Engineer: The target is a putative uroporphyrin-III c-methyltransferase from Lactobacillales: MTKIKLVRIYEHEQPAGYRILVDRLWPRGKSKKDANLDEWVKEIGPSTELRKWFNHDDTKYPEFRQKYIAELEHNPVTVSFVTRVKDELAKQDVLFLYGAKNKEHNQAVVLKEYVEQRL

The starting binder is a nanobody, numbered sequentially rather than by an antibody scheme: QVQLQESGGGLVQAGGSLRLSCAASGSIVSKFPFGWYRQAPGKLRELVAAISPGDWENYADSVKGRFTISRDNAKNTVYLQMNSLKAEDTAVYYCNADGYENGLLGEYWGQGTQVTVSS

Co-folded model of the target and the binder:
Amino acid sequence: MTKIKLVRIYEHEQPAGYRILVDRLWPRGKSKKDANLDEWVKEIGPSTELRKWFNHDDTKYPEFRQKYIAELEHNPVTVSFVTRVKDELAKQDVLFLYGAKNKEHNQAVVLKEYVEQRL
Amino acid sequence: QVQLQESGGGLVQAGGSLRLSCAASGSIVSKFPFGWYRQAPGKLRELVAAISPGDWENYADSVKGRFTISRDNAKNTVYLQMNSLKAEDTAVYYCNADGYENGLLGEYWGQGTQVTVSS
Repeated sequence: MTKIKLVRIYEHEQPAGYRILVDRLWPRGKSKKDANLDEWVKEIGPSTELRKWFNHDDTKYPEFRQKYIAELEHNPVTVSFVTRVKDELAKQDVLFLYGAKNKEHNQAVVLKEYVEQRL
Repeated sequence: QVQLQESGGGLVQAGGSLRLSCAASGSIVSKFPFGWYRQAPGKLRELVAAISPGDWENYADSVKGRFTISRDNAKNTVYLQMNSLKAEDTAVYYCNADGYENGLLGEYWGQGTQVTVSS
């Protein structure tokens, strides 16, 4: 059974699957070859305003989650993104790649939960 | 501090071509992802094309095969070559850069340049 997996793009080992970068920003120090992406969907990431407000402050994570979900609900690319992930899961695992150091409190966690509820 | 200046917009007949330029006032073209966005009256601003520091290129489905984003790091300038223009491409086109500079998250927008495609 195929899954959505969260993978920090800087991890030494990268599992097999369809590789989608879900950060608005490009991972520092990565060439196109090193990133080895299938897609970069920067517009699915949280807005610059929300990222500035969050500023990696874990105490804000519960409110960040609510605000980012609200952005996803009104983001014009959300429906096509969910559809593309659903279509690709029929073939292989889908990897949501992210750069944040905190593996538990980042936007990719929220995005995975959001998409899984709509499969 | 960072300023983006678009140029190259204008009136063009359908089927024609234009090349937009975005000159940056800092040495950020090699370091930041850049994007071209467009906004027609009464519509949401949409991503048209983006280029990463790692040379990944994104395109909206509506412009694939017709538009090409590129950059010249020496001139600190990003370009959008627009071929086979259609009336639906009529919009104000904005240059955007979104990234970290000295540990601070920044988002920069140009003033926009009007592209009008007549039938």

How does it sit?

Analyst: The structures and outcomes here all come from computation, not from an assay. In the binder's CDR2, W56 nestles among target W26, K32 and L37 through W40, with S52 and P53 also against target W26. In CDR3, D98 forms a salt bridge with target R51, and L105 lies along the same helix. Framework residues Y37 and L47 meet target E43.

Engineer: Suppose someone swaps in N58→L + L105→Y. Is that an upgrade for binding?

Analyst: Yes, a predicted upgrade, and this mutant becomes the current lead. Position 58 gives up a hydrogen bond to the target W40 backbone and now rests against both W40 and K42. Y105 keeps target R51 and K52 while exchanging T48 for L25. Either substitution could be responsible.

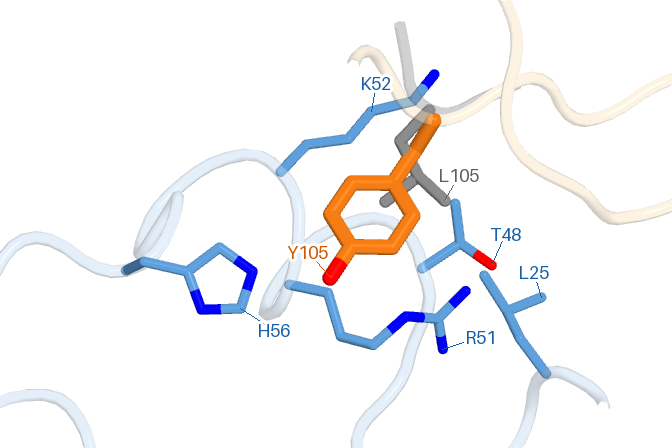
L105→Y near target L25, T48, R51 and K52, with the old side chain gray, the new one orange and target residues blue. These views use one predicted model apiece and draw its polar contacts as dashes; the text goes by what most predictions agree on, which may be fewer bonds.

Engineer: Which direction does affinity move with S52→N + P53→R + L58→D?

Analyst: Sharply downward, as modelled. These CDR2 positions leave target W26, W40 and K42, and the binder sits differently, pairing R53 with target E104 and D58 with target R65. The original aromatic patch probably suits such polar replacements poorly.

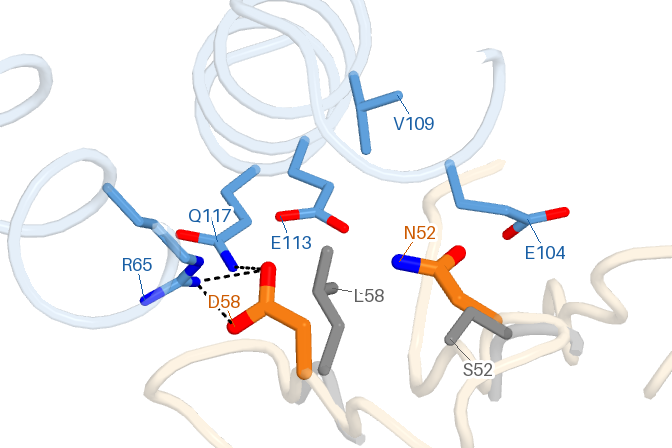
L58→D and S52→N near target R65, E104 and E113, with the old binder laid onto the new pose.

Engineer: Does S52→F + W56→M + G99→Y make this a better binder?

Analyst: No, it is predicted to be far worse, with no reliable placement. Methionine lacks the broad ring of W56, and phenylalanine may crowd target W26 and W40. Tyrosine also adds bulk where G99 only grazes target L25.

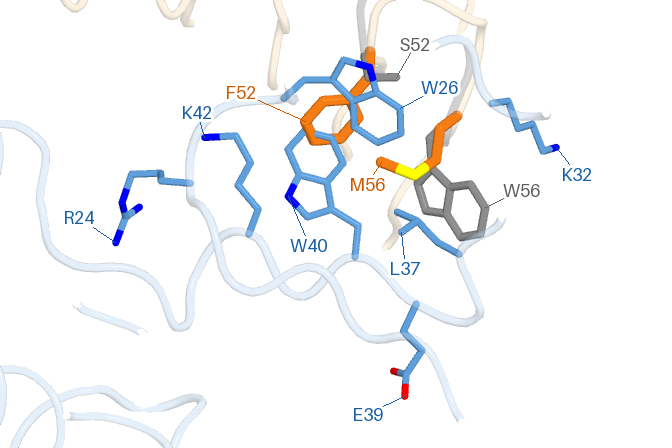
W56→M and S52→F laid onto the earlier pose, near target W26, K32 and W40.

Engineer: Characterise the binding outcome of S52→D.

Analyst: Severely impaired binding is predicted. The small, neutral serine fits against target W26 and W40, where a carboxylate would probably lose water without finding a partner. The binder adopts another pose, leaving D52 near the like charge of target E104.

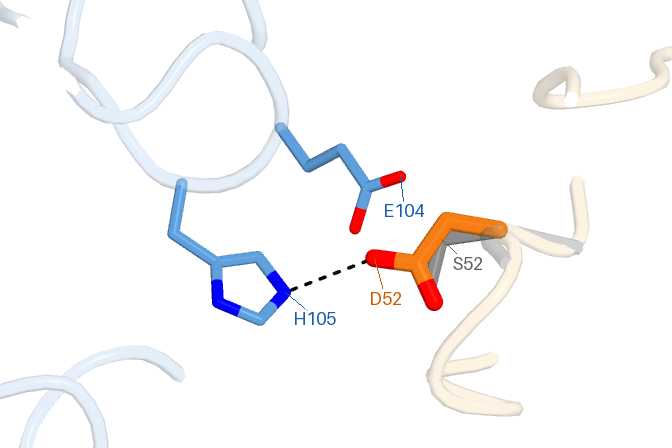
S52→D near target E104 and H105, with the old binder laid onto the new pose.

Engineer: Say we engineer in P53→S + W56→F. Gain, loss, or no real change?

Analyst: A large predicted loss, with no dependable pose. Both original residues lean on target W26, so shrinking the ring and removing the proline may strip away too much nonpolar surface. Serine could also loosen the loop.

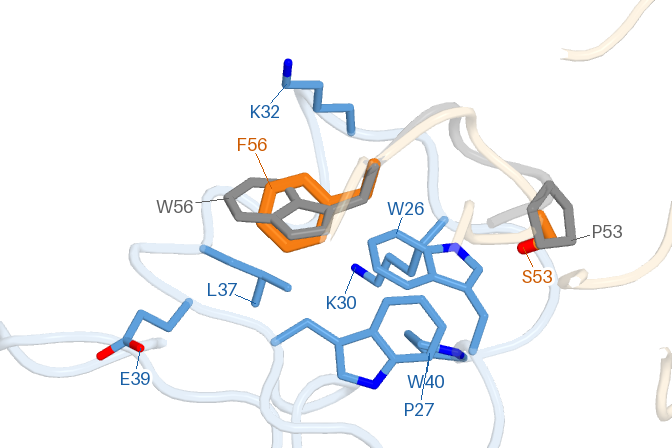
W56→F and P53→S laid onto the earlier pose, near target W26, K32 and W40.

Engineer: Would P33→D + D98→E + G106→L be an upgrade?

Analyst: Yes, a large computed upgrade, and all three pass into the current lead. In CDR1, P33 simply touches target W40, whereas D33 meets target L25, hydrogen-bonds to the W26 backbone and forms a salt bridge with K42. The longer E98 pairs with both target K42 and R51, though without the old hydrogen bond to T48. L106, like the glycine, makes no lasting contact.

Elsewhere, Y105 leaves target R51 and bonds to T48, and Y37 lets go of target E43. Acids matching the target's positive charges are a plausible explanation, but no substitution is isolated.

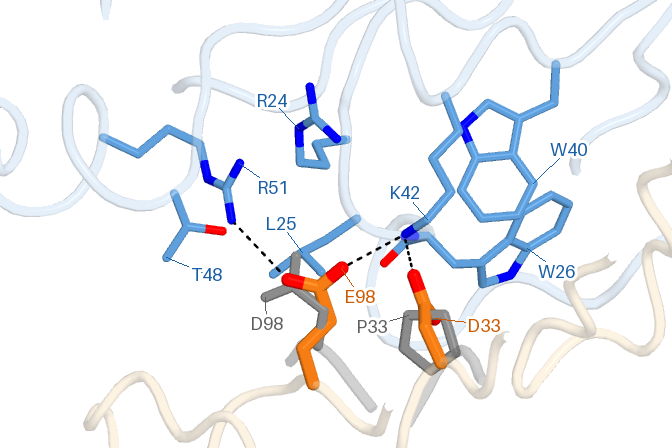
D98→E and P33→D near target L25, W26, K42 and R51.

Engineer: Where does affinity go with S52→D + G54→L?

Analyst: Steeply downward in the prediction, and no trustworthy pose emerges. D52 is already damaging alone in the previous lead. Leucine may additionally strain the loop where G54 makes a backbone hydrogen bond with target K32.

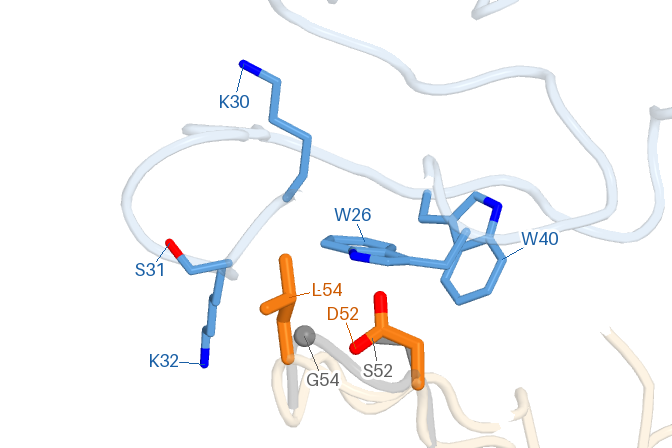
G54→L and S52→D laid onto the earlier pose, near target W26, K32 and W40.

Engineer: Does L58→I + E98→S + E107→S make a better binder?

Analyst: No, a much worse one is expected, and its placement is uncertain. Serine cannot reproduce the salt bridges from E98 to target K42 and R51. That seems likelier to matter than E107, which only brushes target T48, although isoleucine's branching could also disturb the fit on target W40.

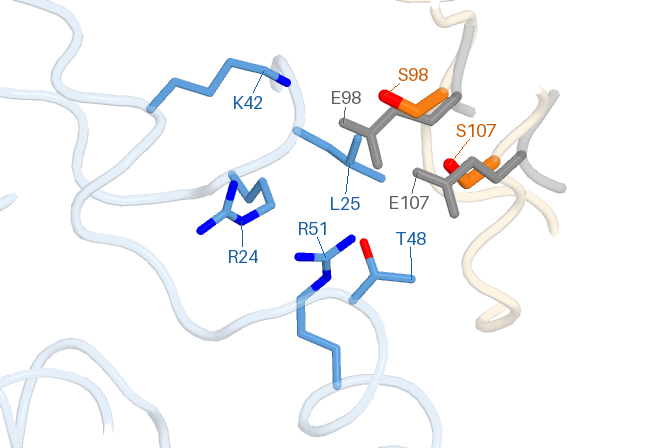
E98→S and E107→S laid onto the earlier pose, near target K42, T48 and R51.

Engineer: How would you characterise binding with S52→D + Y100→S?

Analyst: Heavily impaired, as computed, with no settled pose. Serine removes the ring that Y100 rests on target L25, but D52 could account for the drop, so this says little about position 100.

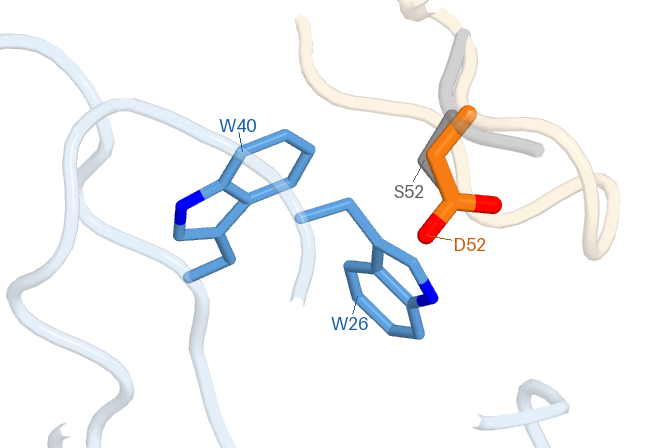
S52→D laid onto the earlier pose, beside target W26 and W40.

Engineer: Say we introduce D55→V + E98→S + Y100→F. Gain, loss, or no real change?

Analyst: A large modelled loss, without a credible pose. D55 hardly reaches target K32, and phenylalanine retains a ring for target L25. Suspicion again falls on removing the charge of E98, though that substitution is not isolated.

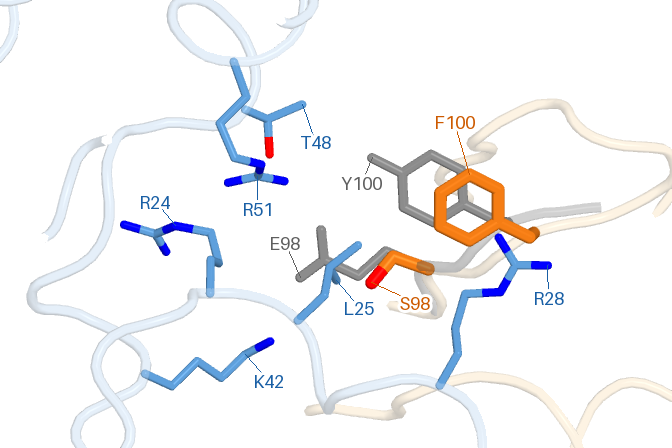
E98→S and Y100→F laid onto the earlier pose, near target L25, R28, K42 and R51.

Engineer: Suppose someone swaps in Y105→L. Is that an upgrade?

Analyst: Yes, a predicted upgrade, so the current lead returns to the original leucine. The tyrosine touches target L25 and K52 and hydrogen-bonds to T48, while leucine lies against R51 and K52. E98 takes over the bond to target T48, giving up its bridge to K42, and E107 settles against T48 too.

Leucine may suit the hydrocarbon stems of arginine and lysine while leaving its neighbours room. This also hints that L58 drives the first mutant's gain, although the surrounding residues differ.

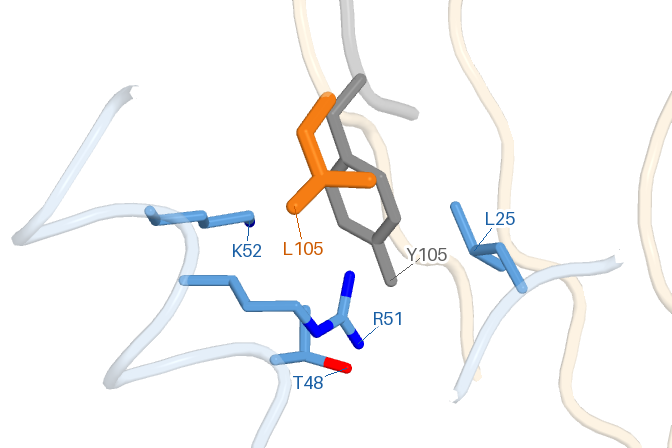
Y105→L near target L25, T48, R51 and K52.

Engineer: Which way does affinity move with S52→W + G54→Y + L105→W?

Analyst: Far downward, by prediction, and the binder has no convincing placement. Large rings replace two tiny CDR2 residues that sit close to target W26, W40 and K32, so crowding is likely. The effect of W105 cannot be separated.

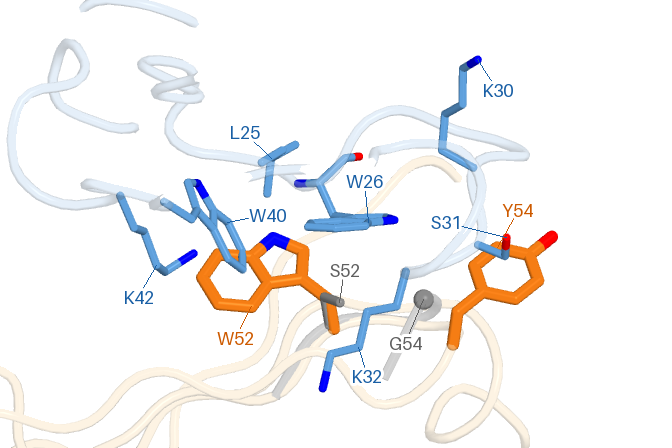
S52→W and G54→Y laid onto the earlier pose, near target W26, K32 and W40.

Engineer: Is the binder better with G54→L + D55→N + G99→S?

Analyst: No, it is modelled as much worse. L54 touches target K30 but loses the glycine's backbone bond to K32, which now bonds with N55 instead. S99, like the glycine, only skims target L25. D33 also loses its salt bridge to target K42, suggesting that the disturbance spreads to CDR1.

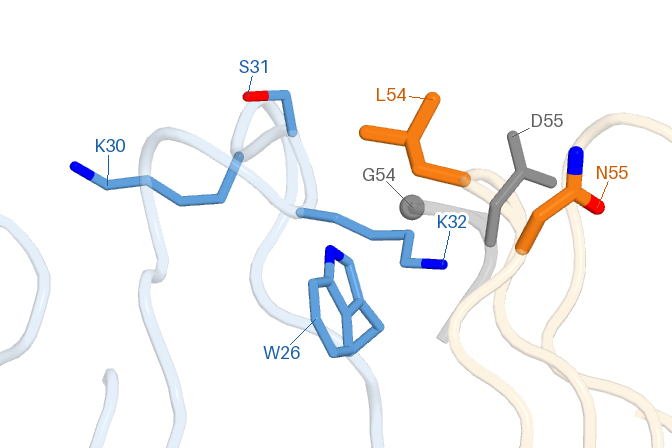
G54→L and D55→N near target W26, K30, S31 and K32.

Engineer: Characterise the outcome of D33→N + L58→Y + L105→W.

Analyst: Greatly impaired binding is expected. N33 keeps the hydrogen bond to the target W26 backbone but, being neutral, loses the bridge to K42. Y58 scarcely meets target W40, where leucine covers both W40 and K42. W105 spreads onto target L25 and T48, yet that wider contact does not rescue the mutant.

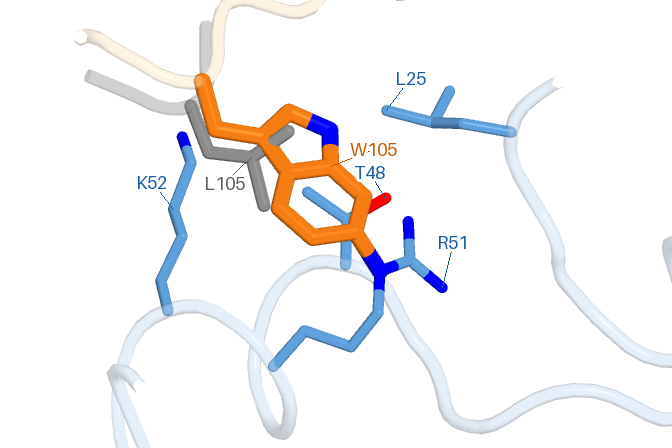
L105→W near target L25, T48, R51 and K52.

Engineer: Say we build in D33→S + E98→N + Y100→K. Gain, loss, or no real change?

Analyst: A heavy predicted loss. The acids facing target K42 and R51 disappear, as does the tyrosine that now lies against target L25 and R28 and hydrogen-bonds to H56. The binder relocates toward target P76, V79 and S80, with K100 finding no stable partner. The charges probably no longer suit the original site.

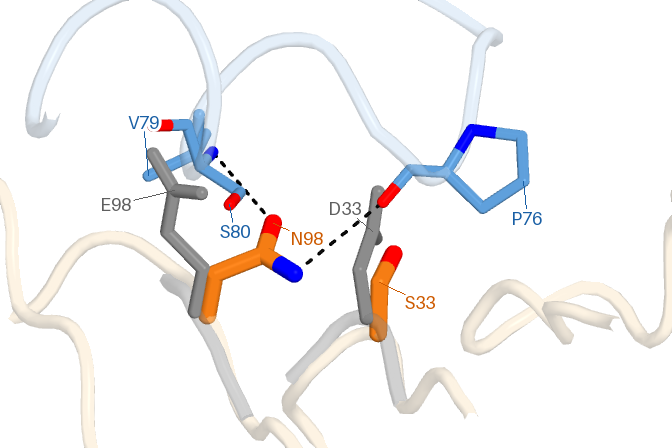
E98→N and D33→S near target P76, V79 and S80, with the old binder laid onto the new pose.

Engineer: Would swapping in D33→N + G54→I be an upgrade?

Analyst: No, a computed downgrade. N33 again lacks the bridge to target K42. I54 trades the backbone bond for packing against target W26 and K32, while P53 slips off W26. The drop is smaller than in the other N33 mutant, so Y58 or W105 probably adds to the damage there.

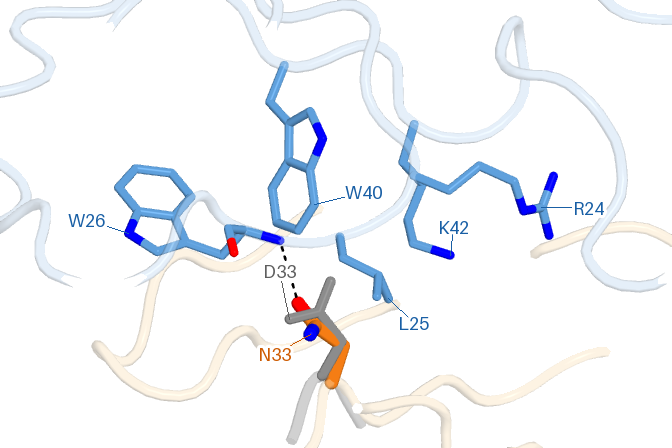
D33→N near target L25, W26, W40 and K42.

Engineer: Which direction does affinity take with D33→S + W56→F + E107→H?

Analyst: Strongly downward, as predicted. S33 loses the bonds to target W26 and K42, and F56 no longer reaches target D38 and E39. H107 still touches target T48. E98 regains its bridge to target K42, but apparently that cannot compensate.

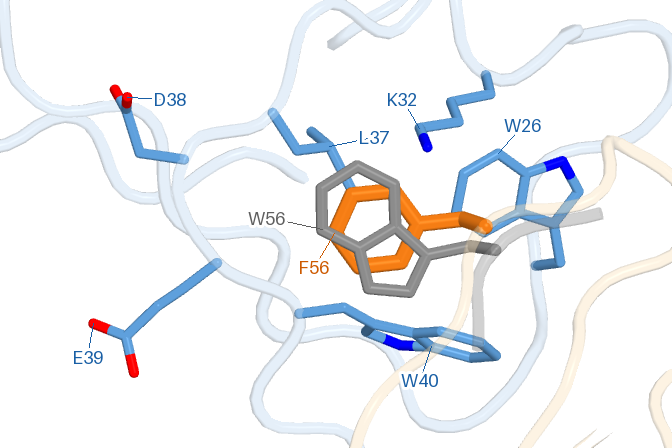
W56→F near target W26, K32, L37, D38, E39 and W40.

Engineer: Which design comes out best overall?

Analyst: The current lead, carrying P33→D + N58→L + D98→E + G106→L. It is predicted to bind far better than the start, with a confidently modelled interface.

Its sequence is: QVQLQESGGGLVQAGGSLRLSCAASGSIVSKFDFGWYRQAPGKLRELVAAISPGDWELYADSVKGRFTISRDNAKNTVYLQMNSLKAEDTAVYYCNAEGYENGLLLEYWGQGTQVTVSS

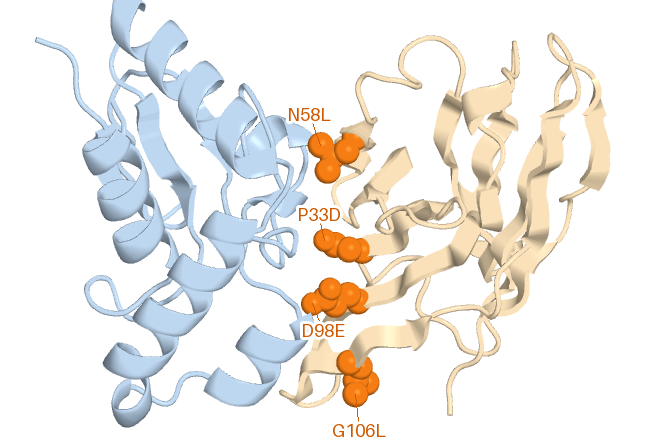
The whole final complex, with the target pale blue, the binder pale orange and side chains that differ from the start as orange spheres.

Engineer: What does this target want from a binder?

Analyst: The predictions favor a snug CDR2 against target W26 and W40, with acids facing the nearby positive charges. That means a small, neutral residue at binder position 52, proline at 53, glycine at 54 for the backbone bond to target K32, and a full tryptophan at 56. D33 pairs with target K42 and E98 with target R51. Leucine suits 58 and 105, and Y100 offers both a ring and a hydrogen bond, while L106 has no evident role at the interface.

The predictions disfavor charge or bulk at 52, larger residues at 54, a smaller one at 56, and neutralising either acid. Only the cost of D52 and the preference for leucine over tyrosine at 105 rest on single substitutions; the rest is inferred from combined changes and their modelled contacts.